Mutating a minibinder against ribosomal protein uL23

The target is large ribosomal subunit protein uL23 from Katanobacteria: MNTTREVILKPMMTEKTAKVTDKGVYAFSVATWANAQQIKEAVFALFGVKAINVHTIMTKGEIKRSPKSRQLFKKPNSKKAYVTIEKGKKIDIFESLKG

The starting binder has 94 residues: DEIDFPPETFRFYLKIARLNLRRLQELAGRKDPDADEIRQKAKQVAYVLRNLRGLFERSRLRSRGERRLYERLRAAYERIVREFEAVLERVRRQ

The two are predicted to dock like this:
Amino acid sequence: MNTTREVILKPMMTEKTAKVTDKGVYAFSVATWANAQQIKEAVFALFGVKAINVHTIMTKGEIKRSPKSRQLFKKPNSKKAYVTIEKGKKIDIFESLKG
Amino acid sequence: DEIDFPPETFRFYLKIARLNLRRLQELAGRKDPDADEIRQKAKQVAYVLRNLRGLFERSRLRSRGERRLYERLRAAYERIVREFEAVLERVRRQ
């Protein structure tokens, strides 16, 4: 069930994540159900580079009030992955993915 | 299964698919093609296209207000699929 679904959803390009790319670390938004092994496999399948480490962080969705209805609702959770690739390699097309 | 993926995820996969397909076409068009490079790049294109198919199957982009965007994204995907199939057929005949 989980082997053919999209794991990596988009690159994360912030000032914070840009600082780590010179250390071989790339940040992505990933599916909340994805584990580290699935993310490693997706990186290799998408970019042709081997990930040596993956660190994931779950971000809780915010609870917000609708100004129209006074109802509370919760935004979906999201997951980030910081992927370290093998030394001496780069994801060259990562810059092209910005535009 | 009704998760509404943002259009940027579709554009992300379409961009990767196009870049990898262009590279595959270049590798296949060389005077001395390397079968291993072609096979690896073809696997990458296939993987991206499979993810795109899944996105379209689960997407709610056809909802009111987004149908035109869905049709544009779908058309771009289908063009890439046709070009991918064409380059694979050319490689098989060699």

The site combines the target's N-terminal stretch, roughly Thr3 to Pro11, with a hydrophobic surface formed by its Ala45, Leu46, Phe47, Ile93 and Leu97. The binder meets it with two helices, the first presenting Phe12, Tyr13 and Ile16, the second Tyr47, Asn51 and Arg58. All structures and outcomes here are computed predictions, and none has been tested experimentally.

1. Applied to the starting binder, our initial working design, Q44M is predicted to be binding-neutral. Binder Gln44, on helix 2, only grazes target residues Phe44 to Gly48. Methionine settles against target Phe47, but this hydrophobic contact brings no clear benefit, so Gln44 stays.

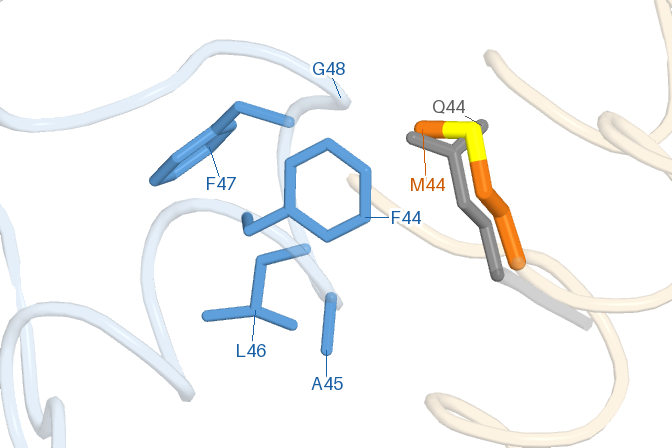
Q44M beside target Phe44 to Gly48, with the old side chain gray, the new one orange and target residues blue. Throughout, dashed lines are the polar contacts of just the one model drawn; the discussion ignores those that don't recur across predictions.

2. What Q44L with R58N does to predicted binding is reduce it. Leu44 reaches target Leu46 and Phe47, while binder Phe12 and Lys15 pick up target Phe47 and Ile93. Further along helix 2, however, Asn58 gives up arginine's salt bridge to target Glu6 and makes no lasting contact. That loss may outweigh the gains, though the two mutations cannot be separated here.

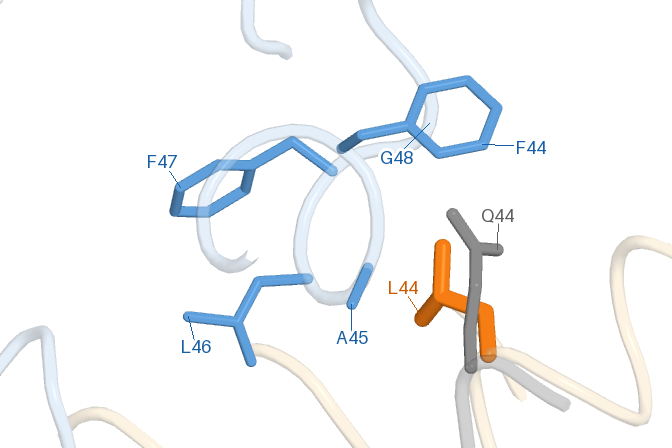
Q44L with target Phe44 to Gly48.

3. Per the prediction, V48F appears to compromise binding severely. Binder Val48, on helix 2, just brushes target Leu46, and with phenylalanine there the complex cannot be modelled reliably. A light contact need not mean spare room, and the ring may simply be too large.

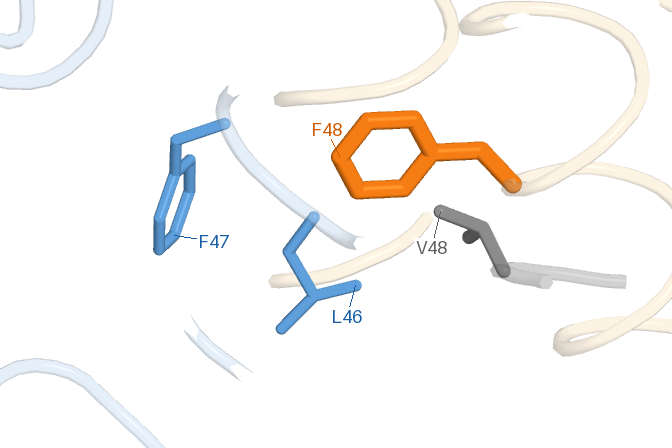
V48F near target Leu46 and Phe47.

4. Compared with the working design, the binder carrying F12K and N51M shows a large loss of predicted affinity. Binder Phe12 normally nestles among target Ile8, Leu9, Lys10, Pro11 and Leu97, while Asn51 rests against target Glu6. No dependable binding mode emerges for the pair. Putting a charge into that largely nonpolar pocket is the likelier cause, but Met51 could contribute.

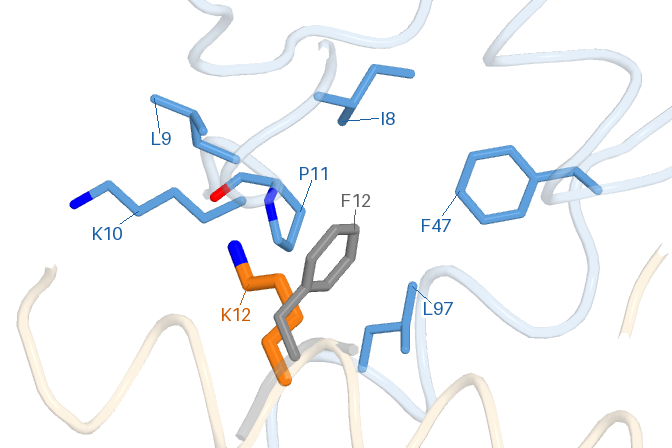
F12K laid onto the earlier design's pose, with target Ile8 to Pro11, Phe47 and Leu97.

5. Applied together, F5L and F12Y strongly disfavor binding in the model. Binder Phe5 sits in a loop with no persistent target contact, whereas tyrosine adds a hydroxyl to the well-surrounded ring at 12. The resulting placement is too uncertain to read contacts from, and this design alone cannot assign blame.

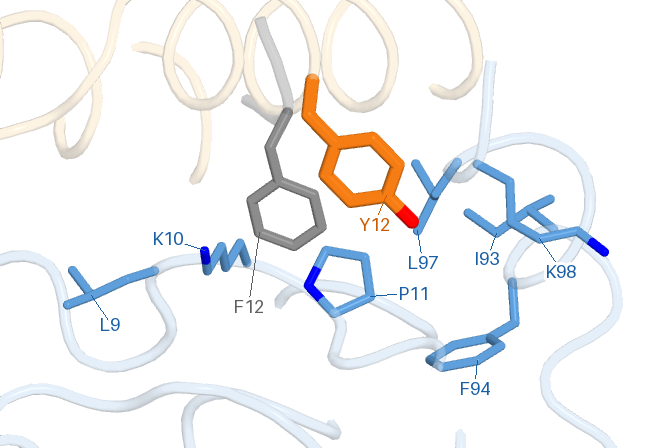
F12Y laid onto the earlier design's pose, with target residues including Leu9, Pro11, Ile93 and Leu97.

6. What R58Y does to computed binding is weaken it. Binder Arg58 lies against target Arg5, a like charge, but also forms a salt bridge with target Glu6. Tyrosine keeps neither contact. Both replacements at 58 so far lose the bridge and fare worse, which suggests the attraction is worth more than the nearby repulsion costs.

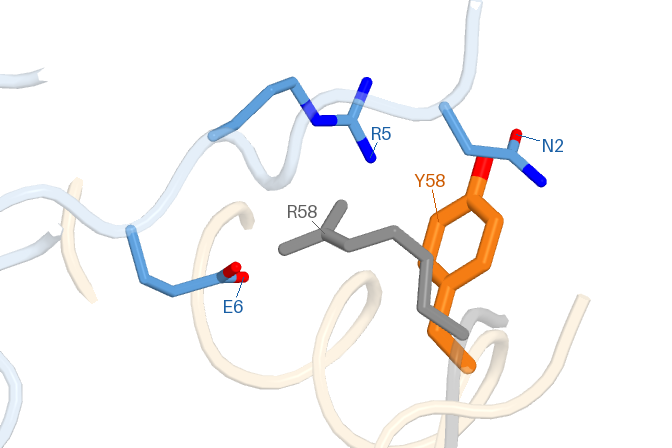
R58Y with target Asn2, Arg5 and Glu6.

7. According to the model, Q44Y appears to compromise binding. Where glutamine hardly engages the target, tyrosine lies against its Ala45 and Leu46 and hydrogen bonds to their backbone. These contacts look helpful and do not explain the decline. The working design is still the starting sequence.

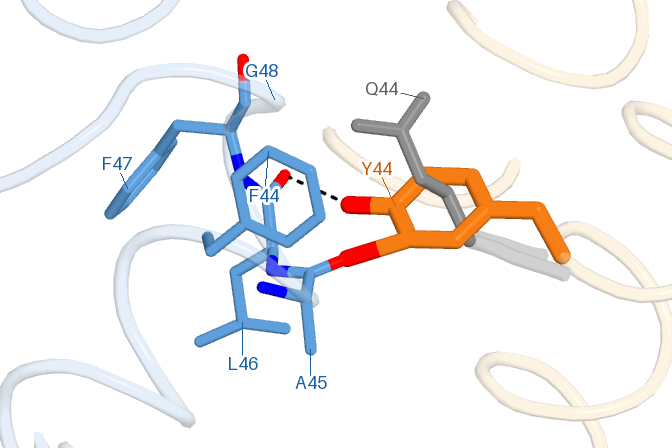
Q44Y alongside target Phe44 to Gly48.

8. Compared with the working design, the binder carrying K41A shows a gain in predicted affinity. Neither lysine nor alanine at this helix 2 position holds a contact with the target, although binder Phe12 now reaches target Phe28. The effect is presumably indirect: alanine favors helices, and it might let the binder seat a little differently. K41A joins the working design.

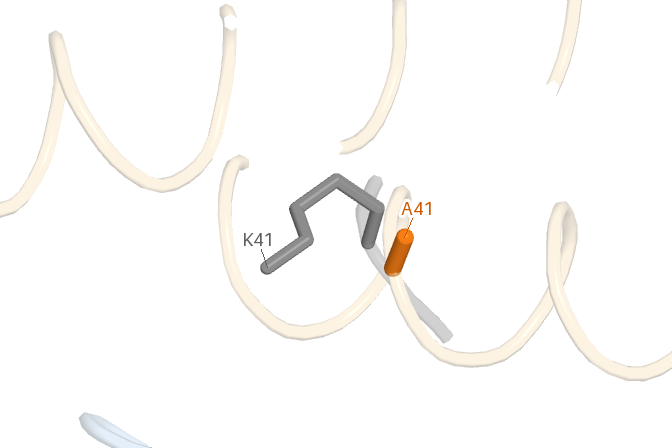
K41A, with no target residue close enough to be drawn.

9. Applied to the new working design, F12Y alone is predicted to disfavor binding heavily. Tyrosine keeps target Ile8 through Pro11 but loses Phe28 and Ile93, both of which phenylalanine reaches. The only chemical difference is a hydroxyl, so the pocket probably lacks either room or a hydrogen-bonding partner for it. This could also be enough to account for design 5.

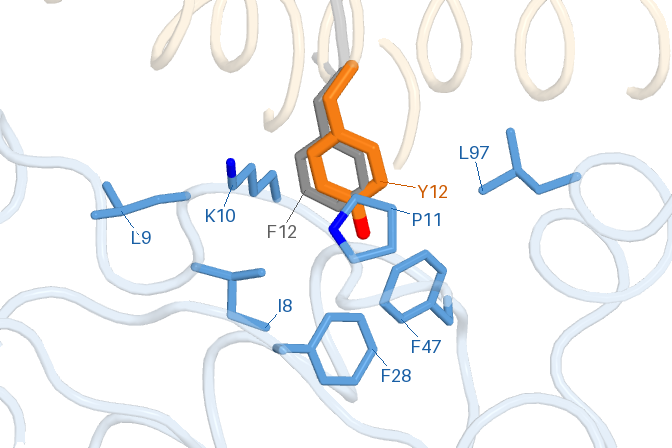
F12Y among target Ile8 to Pro11, Phe28, Phe47 and Leu97.

10. What I16S does to modelled binding is reduce it sharply. Binder Ile16, on helix 1, covers target Leu46, Phe47 and Ile93, and serine trades all that for a hydrogen bond to the Leu46 backbone. Binder Phe12 gains target Phe47 but loses Leu9 and Phe28, and the salt bridge from binder Glu8 to target Lys10 goes too. A small polar residue seems a poor substitute for hydrophobic bulk here.

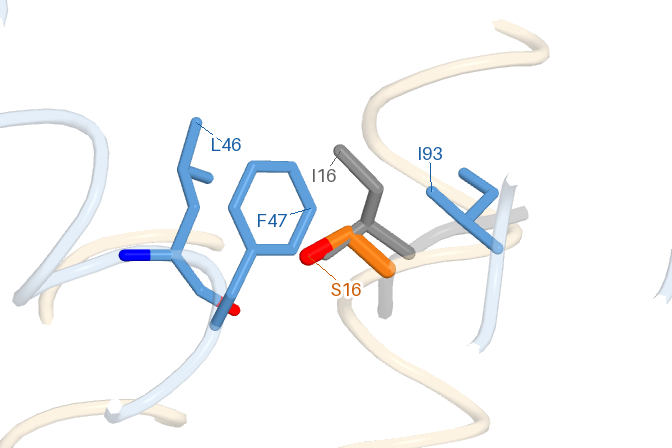
I16S facing target Leu46, Phe47 and Ile93.

11. Per the prediction, Q44F with Y47V appears to damage binding badly. Binder Tyr47 ordinarily lies across target Ala45 and Leu46, and the double mutant yields no trustworthy complex. Valine would cover much less of that surface, while phenylalanine brings a ring to 44, where tyrosine already does poorly. Either or both could be responsible.

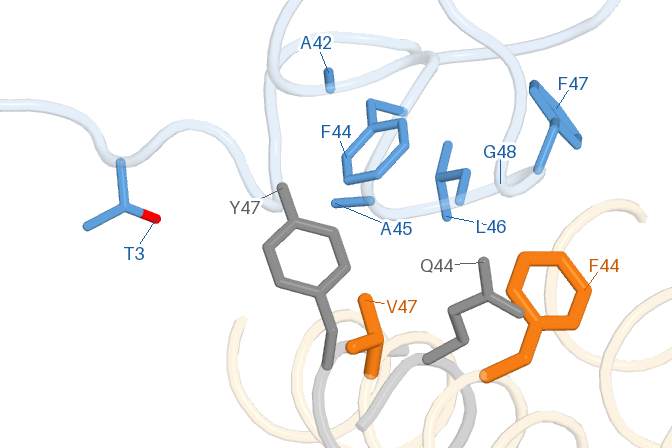
Q44F and Y47V with target Thr3, Ala42 and Phe44 to Gly48.

12. Compared with the working design, the binder carrying G54N shows essentially no change in predicted affinity. Gly54, on helix 2, has no regular contact with the target, and asparagine adds a hydrogen bond to the backbone of target Thr4. A bond at the edge of an interface competes with water, which may be why it earns so little. Glycine stays.

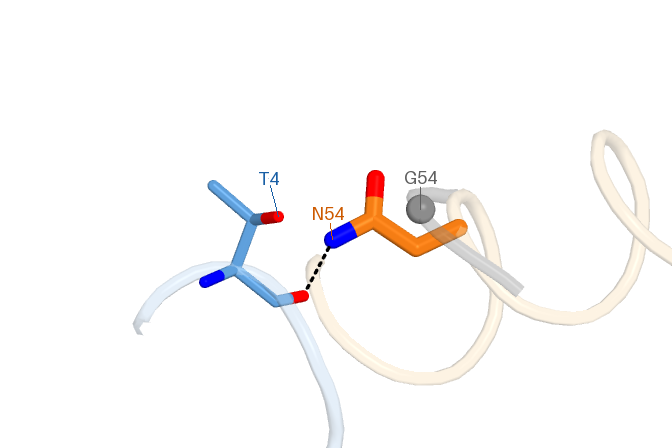
G54N next to target Thr4.

13. Applied as a pair, Y13V and Q44R are expected to disfavor binding strongly. Binder Tyr13 leans on target Glu6 and hydrogen bonds to the backbone of target Ile8, and a valine side chain cannot make such a bond. Arg44, meanwhile, brings a charge to the rim of the hydrophobic surface. With no reliable structure for this design, the two effects stay entangled.

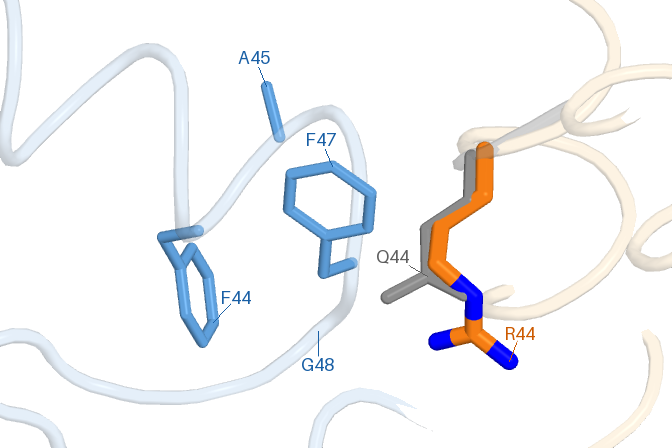
Q44R near target Phe44, Ala45, Phe47 and Gly48.

14. What Q44I does to predicted binding is improve it. Isoleucine replaces glutamine's glancing contacts with steady packing against target Leu46, although binder Asn20 loses a hydrogen bond to that residue's backbone. Since methionine is neutral and tyrosine worse, albeit before K41A, the compact branched shape may matter as much as hydrophobicity. Q44I is carried forward.

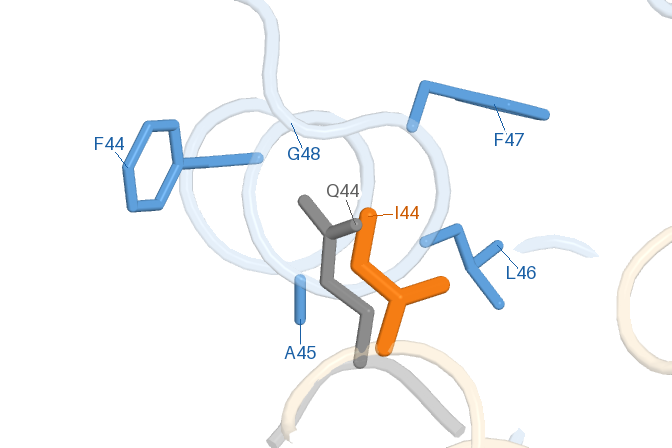
Q44I beside target Phe44 to Gly48.

15. According to the model, I16M with R50W appears to boost binding. Met16 keeps isoleucine's contacts with target Leu46, Phe47 and Ile93 and extends to Leu97. On helix 2, Arg50 has no stable partner, whereas Trp50 lies against target Thr4 and Arg5, with a backbone hydrogen bond to the latter. Binder Phe5 also gains target Glu6 and Leu9, and Phe12 gains Leu46, while binder Leu19 lets go of Ile93. Both mutations plausibly help, but neither is tested alone. Both enter the working design.

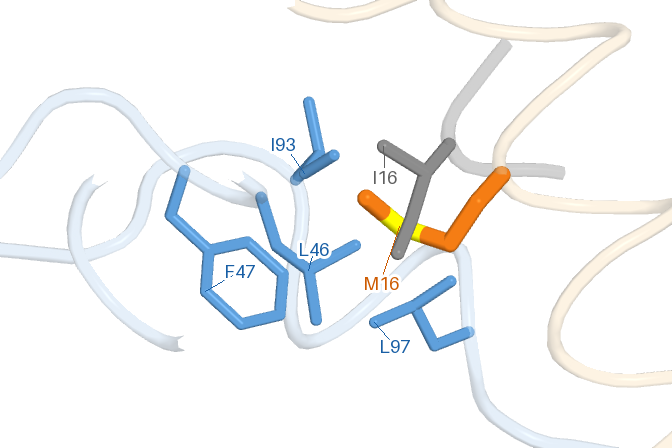
I16M with target Leu46, Phe47, Ile93 and Leu97.

16. Compared with that working design, the binder carrying G54D shows a loss of predicted affinity. Glycine here only skims target Arg5 and Glu6. Aspartate contacts both, forming a salt bridge with Arg5 but placing its negative charge beside Glu6. Binder Phe5, Tyr13 and Trp50 also lose packing against target Leu9, Ile8 and Thr4, respectively. Given that uncharged asparagine is tolerated in design 12, repulsion is a reasonable suspect, as is crowding now that Trp50 is present.

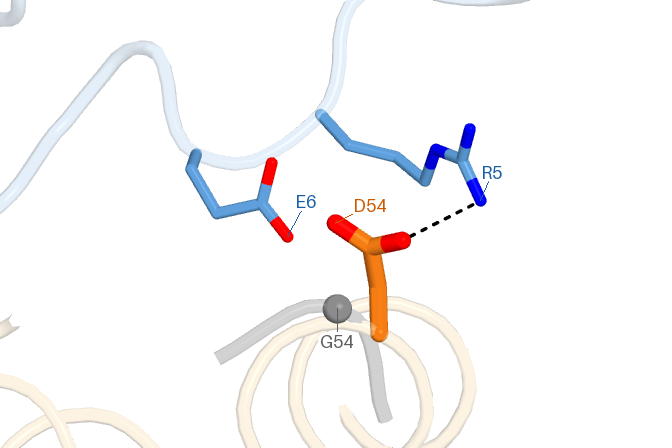
G54D with target Arg5 and Glu6.

17. Applied to the working design, F12Y with K15F strongly disfavors computed binding. Tyr12 retains only target Lys10 and Pro11, losing Ile8, Leu9, Leu46 and Leu97. Binder Lys15 lies along target Ser96 and Leu97 and hydrogen bonds to the backbone of Ser96 and Lys98, and phenylalanine swaps all this for a contact with Ile93. Binder Phe5, Met16 and Leu19 shed contacts too. F12Y is costly by itself in design 9, so the share due to K15F is unknown.

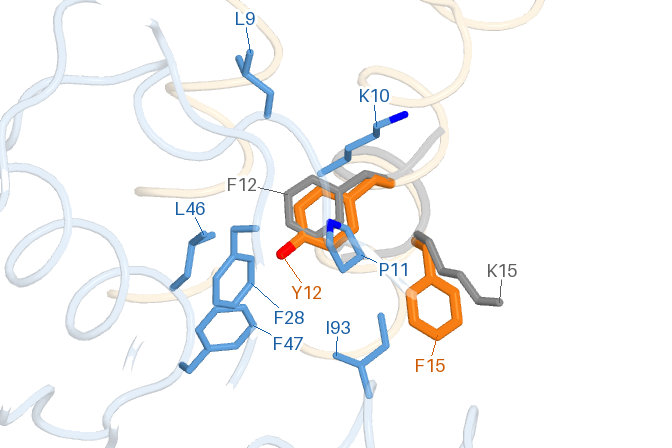
F12Y and K15F with target Leu9 to Pro11, Phe28, Leu46, Phe47 and Ile93.

18. What F12Y alone does to the working design's predicted binding is cut it drastically. Phe12 sits among target Ile8 to Pro11, Leu46 and Leu97, and with tyrosine the model cannot place the binder with any certainty. The gains elsewhere evidently do not compensate for the hydroxyl.

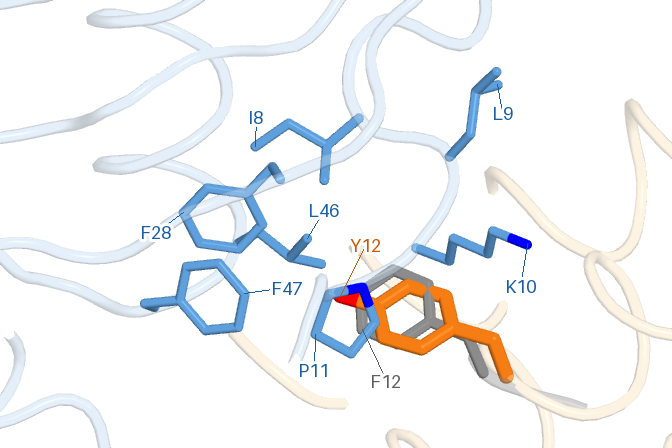
F12Y with target Ile8 to Pro11, Phe28, Leu46 and Phe47.

The best design overall is number 15, which carries I16M, K41A, Q44I and R50W. It is predicted to bind far better than the starting binder, with a confidently modelled interface.

Its sequence is: DEIDFPPETFRFYLKMARLNLRRLQELAGRKDPDADEIRQAAKIVAYVLWNLRGLFERSRLRSRGERRLYERLRAAYERIVREFEAVLERVRRQ

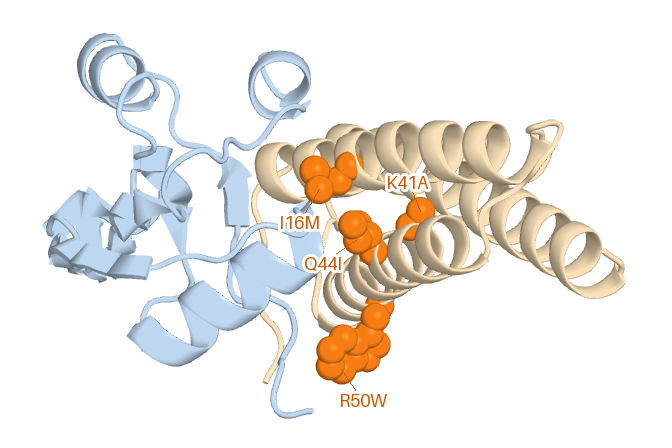
The whole final complex, with the target pale blue, the binder pale orange and side chains that differ from the start as orange spheres.

For this target, the predictions favor a hydrophobic center on binder helix 1: phenylalanine at 12 against target Ile8 to Pro11, and a sizeable nonpolar residue such as methionine or isoleucine at 16 over target Leu46, Phe47 and Ile93. On helix 2 they favor isoleucine at 44, alanine at 41 and an arginine at 58 that can pair with target Glu6. Trp50 along target Thr4 and Arg5 is favored in combination with Met16. Binder Tyr13, Lys15 and Tyr47 all supply packing and hydrogen bonds to the target backbone and look worth keeping, though each is only changed alongside another mutation.

The predictions argue against tyrosine at binder position 12, even though it adds just one hydroxyl, and against serine at 16, large rings at 44 or 48, and aspartate at 54. A new hydrogen bond or salt bridge counts for little here when it comes at the expense of existing packing.